The target is an XRE-family helix-turn-helix domain from a DNA-binding transcriptional regulator of Bacillota.

Target sequence: MQVCIKREALGLVISQGRKNKNLTQQQLSNLTGLSRSYIADIEKGRYMPSVTTLVVLATYLQLDLNFLTKMTEIQV

Starting binder: GESEEEKEAEKAYMMRLLLMLIKLMARIAKKGVKKGLTAWQIAKIIRKEVKKALSKRKNKQNKRMLKWIEKGIAEDEAADAAAAAGANQ

Predicted structure:
């Protein structure tokens, strides 16, 4: 039994937060220091980011981390 | 197998633990932003406090959560060290 965050839902929230700030993936890459391809993979739900990366993205995008409560799941 | 009551209790505990950690992280982030800390400084504080909170109680559920958190901590420290080396040159 594992607790995890739904990667696809997370990616959608990150993507919408970026677009709401009128930022391209490249511009967000420049601000955060994360590679553009890594940001793209996160937004597509291909990778679960580290806690550090998640906090950095949410902080630059001015997202309240409490959004994560809506995408938790338990895997068996 | 094991009782459904025991499985539901573990699931409920793990969900409470995750929700508590999310609320802790959100509170630290909001405080850090008001203090003018950078996103990377806030992430470092969150990593430390989350690890500390999970380490105070020794049980299997906290160890499972630490596995996810420690992966992020290891990645963060590697990235932090690389950024610090480049910035100080």
């Amino acid at each position: 039994m594992q607790v995890c965050i739904k990667r696809e839902a997370l990616g959608l929230v990150i993507s919408q937060g970026r677009k709401n700030k009128n930022l391209t993936q490249q511009q967000l890459s420049n601000l955060t220091g994360l590679s553009r391809s890594y940001i793209a993979d996160i937004e597509k739900g291909r990778y679960m980011p580290s806690v550090t990366t998640l906090v950095v993205l949410a902080t630059y995008l001015q997202l309240d981390l409490n959004f994560l409560t809506k995408m938790t799941e338990i895997q068996v | 197998g094991e009782s459904e009551e025991e499985k539901e209790a573990e699931k409920a505990y793990m969900m409470r633990l995750l929700l508590m950690l999310i609320k802790l992280m959100a509170r630290i982030a909001k405080k850090g932003v008001k203090k003018g800390l950078t996103a990377w400084q806030i992430a470092k504080i969150i990593r430390k406090e989350v690890k500390k909170a999970l380490s105070k109680r020794k049980n299997k559920q906290n160890k499972r959560m630490l596995k996810w958190i420690e992966k992020g901590i290891a990645e963060d420290e590697a990235a932090d060290a690389a950024a610090a080396a480049g910035a100080n040159q």

All structures and binding outcomes here came from computational prediction, not from measurement.

## Trial 1: A29L

With A29L, the binder appeared to bind the target just as tightly in the prediction. Ala29, on the binder's first helix, had only grazed the target's Leu65, and the longer leucine rested against it. Elsewhere, binder Ile42 gained target Val55, while binder Trp68 lost target Ile5. The extra nonpolar contact brought no net benefit, so the starting design remained the parent sequence.

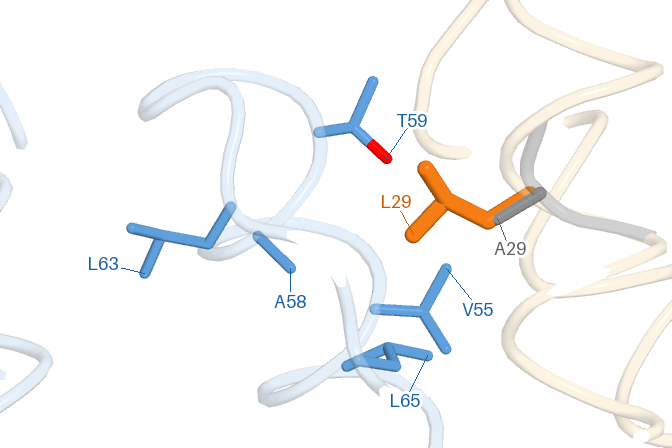
A29L, with the old side chain in gray, the new one in orange, and target residues including Val55, Ala58 and Leu65 in blue. Only one of the repeated predictions is pictured each time, with dashes for its possible hydrogen bonds; some don't hold up in repeat predictions, and the text doesn't count them.

## Trial 2: E10M

E10M had no effect on predicted binding. Glu10, also on the first helix, lay against the target's Met1, and methionine did the same. This contact seemed indifferent to whether the side chain was charged or nonpolar, and Glu10 stayed.

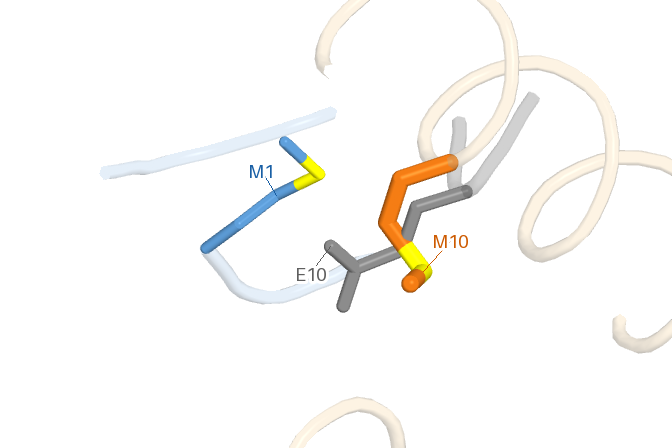
E10M beside the target's Met1.

## Trial 3: A29M

A29M seemed not to matter for computed binding. The flexible methionine reached the target's Ala58 as well as Leu65. Binder Ile42 again picked up target Val55, while binder Lys11 lost target Met1. With leucine and methionine both neutral, position 29 apparently had room for bulk without rewarding it. Alanine was retained.

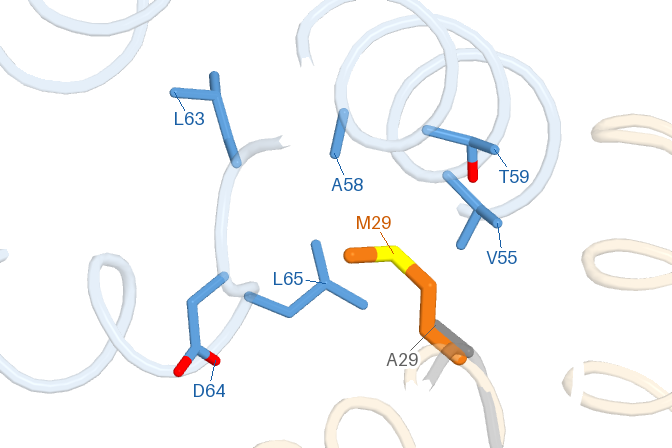
A29M among target residues including Ala58, Thr59 and Leu65.

## Trial 4: D76N

Given D76N, the binder was predicted to bind the target worse. Asp76, on the binder's third helix, had touched and hydrogen-bonded to the target's Thr52. Asparagine instead formed hydrogen bonds with target Tyr38, Ser50 and Thr53, so the contacts alone did not explain the loss. The two side chains are nearly the same shape, which suggested that charge mattered: a carboxylate is a stronger acceptor for hydroxyl groups than an amide. The edit was dropped.

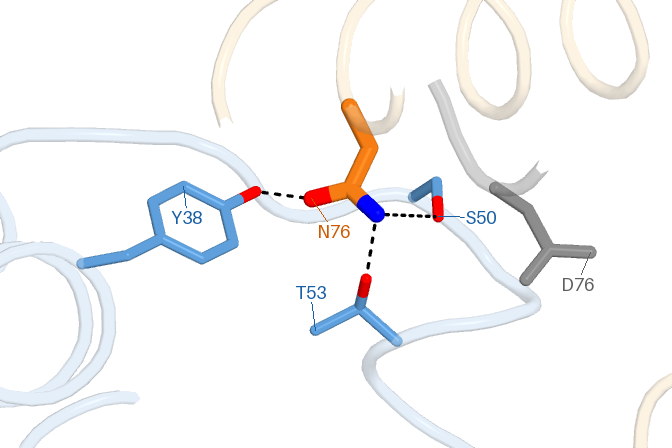
D76N with the target's Tyr38, Ser50 and Thr53, the old binder laid onto the new pose.

## Trial 5: M14V

With M14V in place, the target was expected to be held more weakly. Met14, on the first helix, had leaned on the target's Val3, whereas valine touched Ile74 instead. The shorter side chain may have filled this nonpolar patch less well, and its branching near the backbone also suits a helix less than methionine does. Met14 was kept.

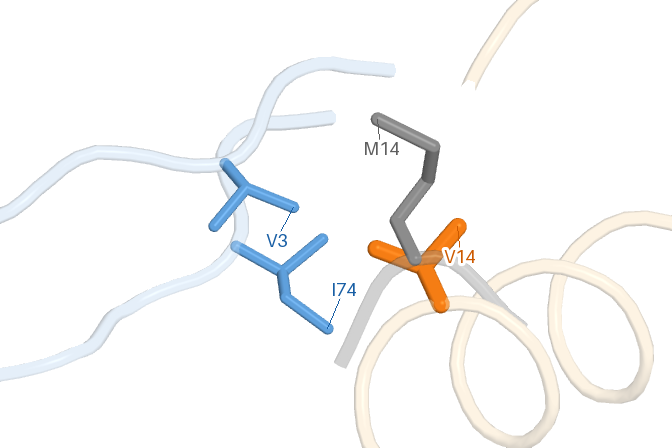
M14V near the target's Val3 and Ile74.

## Trial 6: I69V

With I69V, the modelled binder appeared to hold the target as tightly as before. Ile69, on the third helix, had been in marginal contact with the target's Val51. Valine, although smaller, settled against it, and binder Lys71 gained target Ser50. Either branched nonpolar residue seemed adequate here, and the parent sequence kept isoleucine.

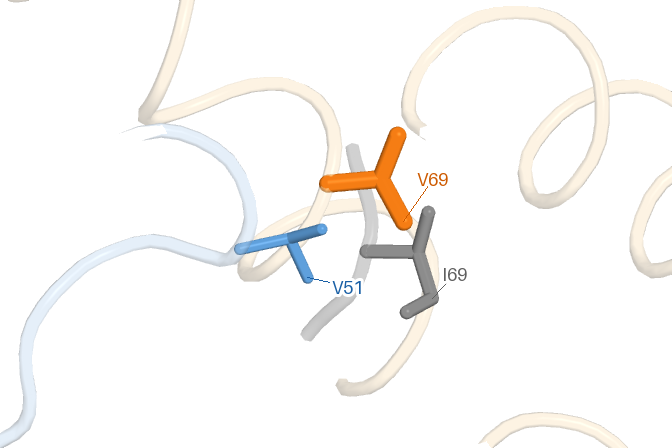
I69V next to the target's Val51.

## Trial 7: D76Y

D76Y weakened predicted binding. The binder lost its hydrogen bond from Asp76 to the target's Thr52, and the tyrosine only brushed target Tyr47. The pose also moved: binder Glu10, Met14 and Met25 found new partners, while Lys11 lost target Met1 and Ile74, and Leu18 lost target Val3. A large, uncharged ring was probably a poor substitute for a compact acceptor, and it was not carried forward.

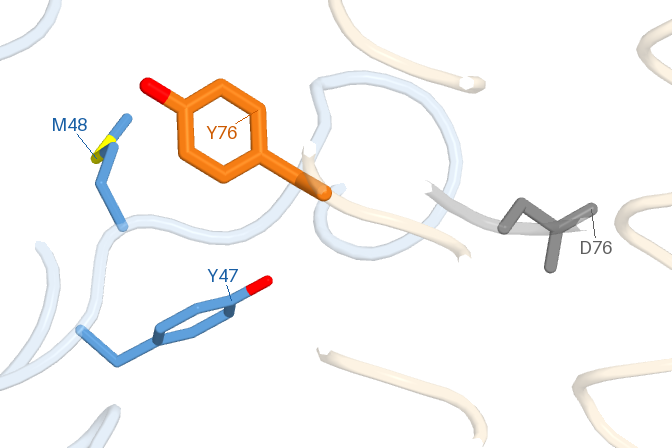
D76Y by the target's Tyr47 and Met48, the old binder laid onto the new pose.

## Trial 8: D76T

D76T seemed to hurt binding in the prediction. Threonine is small and polar, yet it failed to replace the hydrogen bond to the target's Thr52 and made only glancing contact with target Ser50. Asparagine, tyrosine and threonine differ widely in shape, but all lack a negative charge, making the carboxylate the likeliest thing they were missing. Asp76 stayed.

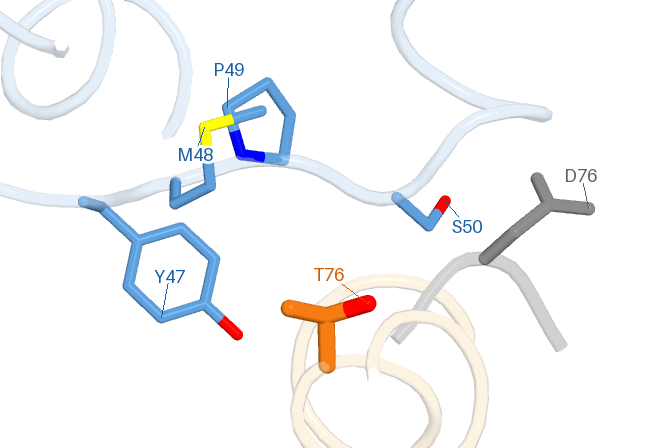
D76T near target residues Tyr47 through Ser50, the old binder laid onto the new pose.

## Trial 9: D80N

Once given D80N, the binder was predicted to bind the target better. Asp80, a helical turn beyond Asp76, had made no lasting contact. Asparagine hydrogen-bonded to the backbone of the target's Ser35 and lay against target Tyr38. Binder Arg47 also gained target Thr52, and binder Ile73 gained target Ser50 and Thr52.

An amide can donate a hydrogen bond to a backbone carbonyl, which a charged aspartate cannot, and that may explain why the swap that hurt at position 76 helped here. This design became the parent sequence.

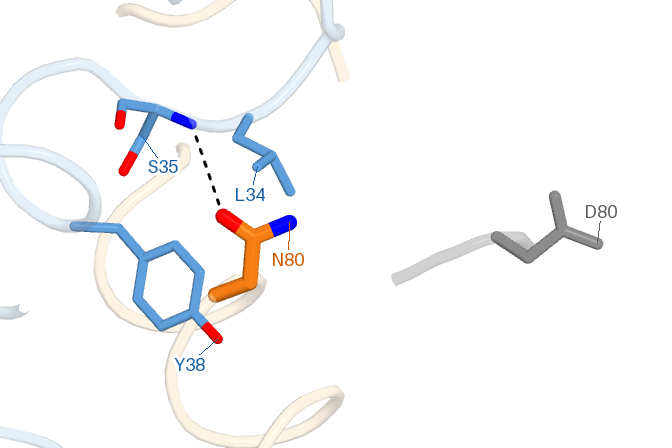
D80N with the target's Leu34, Ser35 and Tyr38, the old binder laid onto the new pose.

## Trial 10: A79W

With A79W added, the target was expected to be held equally tightly. The binder's Ala79 already touched the target's Tyr47, and tryptophan extended that contact to target Tyr38. Further away, binder Met14 traded target Ile74 for Val3, Met15 gained target Thr72, and Trp68 lost target Val3. A large ring beside the tyrosines was tolerated but offered no net gain, so alanine stayed.

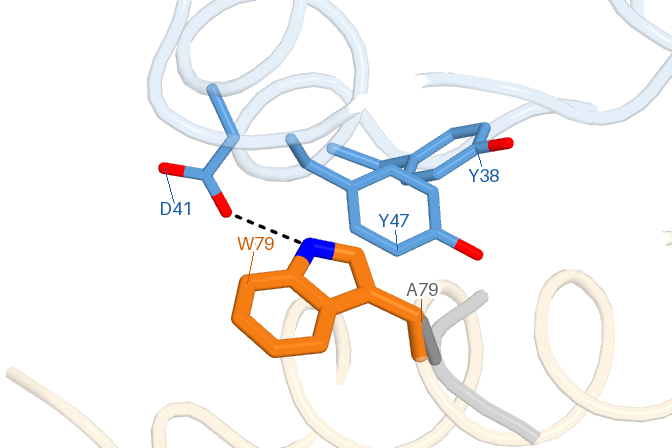
A79W beside the target's Tyr38, Asp41 and Tyr47.

## Trial 11: N80A

With N80A, the binder appeared to bind the target less tightly in the prediction. Alanine gave up both the hydrogen bond to the target's Ser35 backbone and the contact with target Tyr38. Other contacts were reshuffled, with binder Arg47 losing target Thr52 and binder Trp40 gaining it. Since alanine is uncharged too, the benefit of D80N probably came from the amide's own interactions and not just from removing a charge. Asn80 was retained.

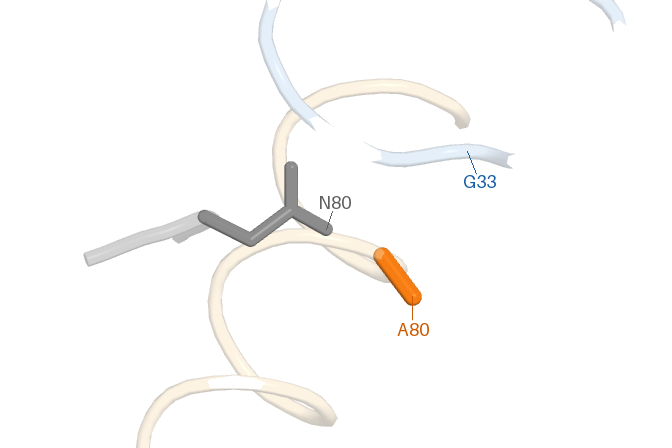
N80A near the target's Gly33, the old binder laid onto the new pose.

## Trial 12: A43E

A43E improved predicted binding. Ala43, on the binder's second helix, had sat against the target's Thr52 and Val55. Glutamate kept Thr52, left Val55, and reached target Thr53, forming a hydrogen bond with it.

The pose shifted as well. Binder Met15, Ile22 and Met25 gained target Thr72, Val51 and Thr52, respectively, while Glu10 and Lys11 lost target Met1 and Lys11 also lost target Ile74. The gain could have come from the longer reach, the hydrogen bond or the new seating of the first helix. A43E joined D80N in the parent sequence.

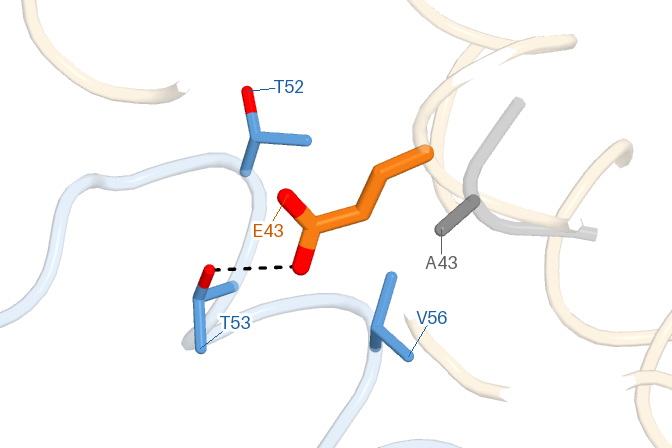
A43E with the target's Thr52, Thr53 and Val56, the old binder laid onto the new pose.

## Trial 13: W68F

W68F seemed to make no difference to computed binding. Trp68, on the third helix, covered the target's Met1, Val3 and Val51, and phenylalanine kept Met1 and Val3 only. Binder Leu18 gained target Val3, perhaps compensating, while binder Lys30 lost target Thr59. A smaller aromatic ring appeared sufficient for this nonpolar patch, but tryptophan remained.

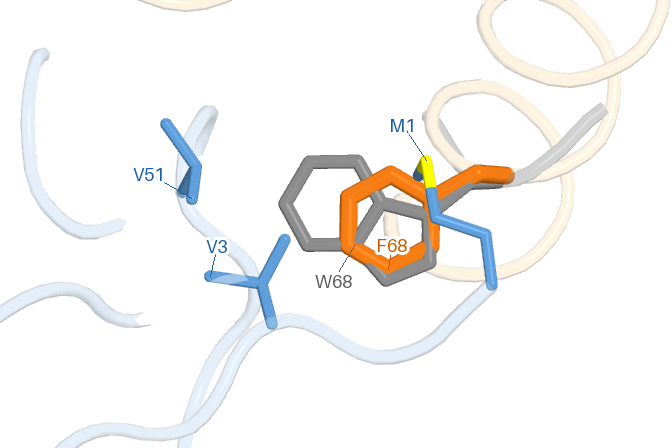
W68F against the target's Met1, Val3 and Val51.

## Trial 14: E43M

Given E43M, the binder was predicted to bind the target no differently. Methionine lay against the target's Thr52 and Thr53 as glutamate had, without the hydrogen bond. That suggested the advantage over alanine lay mostly in a side chain long enough to span both threonines, with neither the charge nor the hydrogen bond essential. The parent sequence kept Glu43.

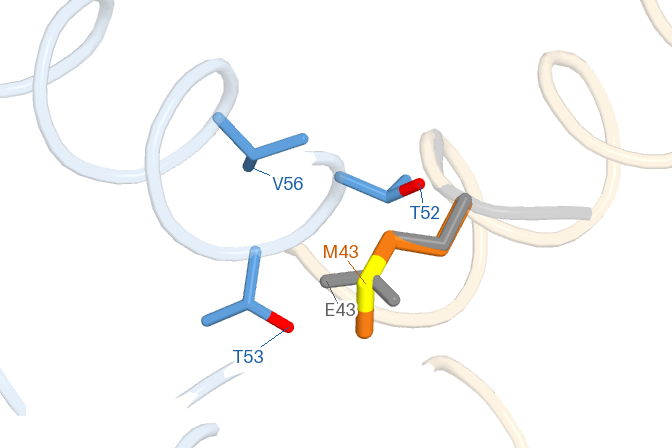
E43M by the target's Thr52, Thr53 and Val56.

## Trial 15: K67A

With K67A introduced, the target was expected to be held just as firmly. Neither lysine nor alanine at this third-helix position made a persistent contact with the target, which probably explained why removing the charge was harmless. The edit was not adopted.

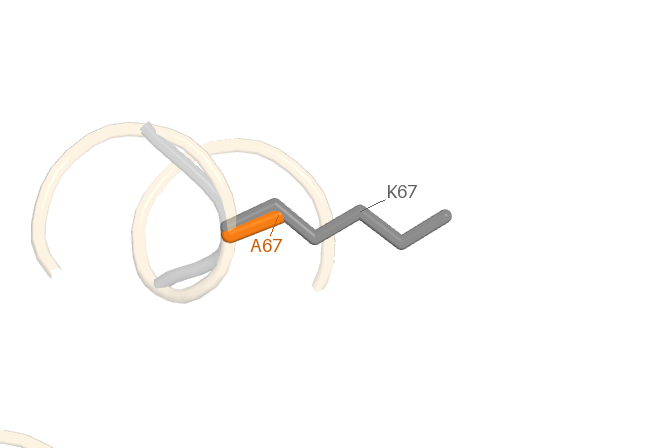
K67A, with no target residue close enough to be drawn.

## Trial 16: K63A

With K63A, the binder's predicted grip on the target appeared unchanged. Lys63, a turn earlier on the same helix, was also clear of the target, as was its replacement. Its side chain apparently contributed little to recognition, and the parent sequence was left as it was.

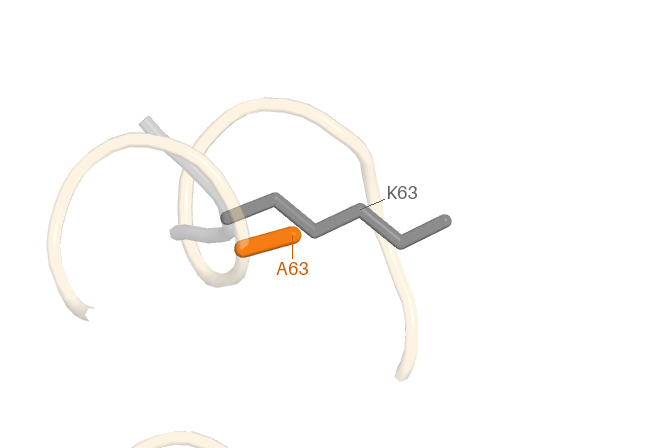
K63A, with no target residue near enough to be shown.

## The final design

The best design was the one from trial 12, carrying D80N and A43E. It was predicted to bind far better than the starting design, with a confidently modelled interface.

Final binder: GESEEEKEAEKAYMMRLLLMLIKLMARIAKKGVKKGLTAWQIEKIIRKEVKKALSKRKNKQNKRMLKWIEKGIAEDEAANAAAAAGANQ

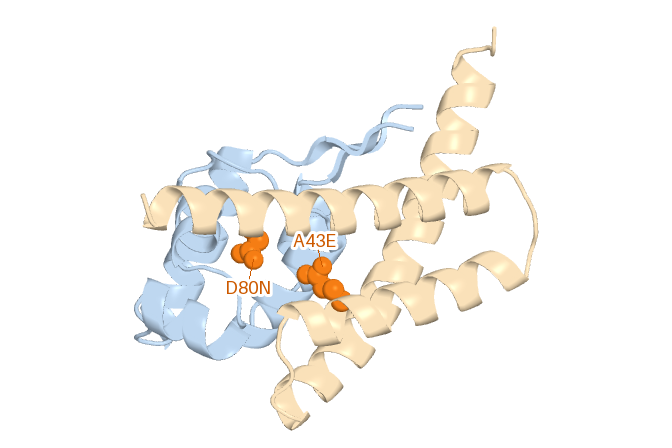
The whole final complex, with the target in pale blue, the binder in pale orange and the side chains that differ from the start as orange spheres.

## What the target wanted

The predictions favored precise polar chemistry on the binder's third helix. Position 76 did best as aspartate, which in the final complex hydrogen-bonded to the target's Tyr47, Ser50 and Thr53. Position 80 did best as asparagine, bonding to target Ser35 and resting on target Tyr38. On the second helix, position 43 favored a long side chain, glutamate or methionine, across target Thr52 and Thr53.

Much of the remaining interface was nonpolar. Binder Met14 lay against target Met1 and Ile74, and an aromatic residue at 68 covered target Met1 and Val3. Binder Leu18, Ile22, Met25 and Ile42 met target Val51, Thr52, Val55, Val56 and Tyr60, though these binder positions were never varied.

The choices to avoid, according to the predictions, were uncharged replacements for Asp76, aspartate or alanine at 80, valine at 14, and alanine at 43. Extra bulk at 29 or 79 and removal of the lysine at 63 or 67 were tolerated but brought no predicted gain.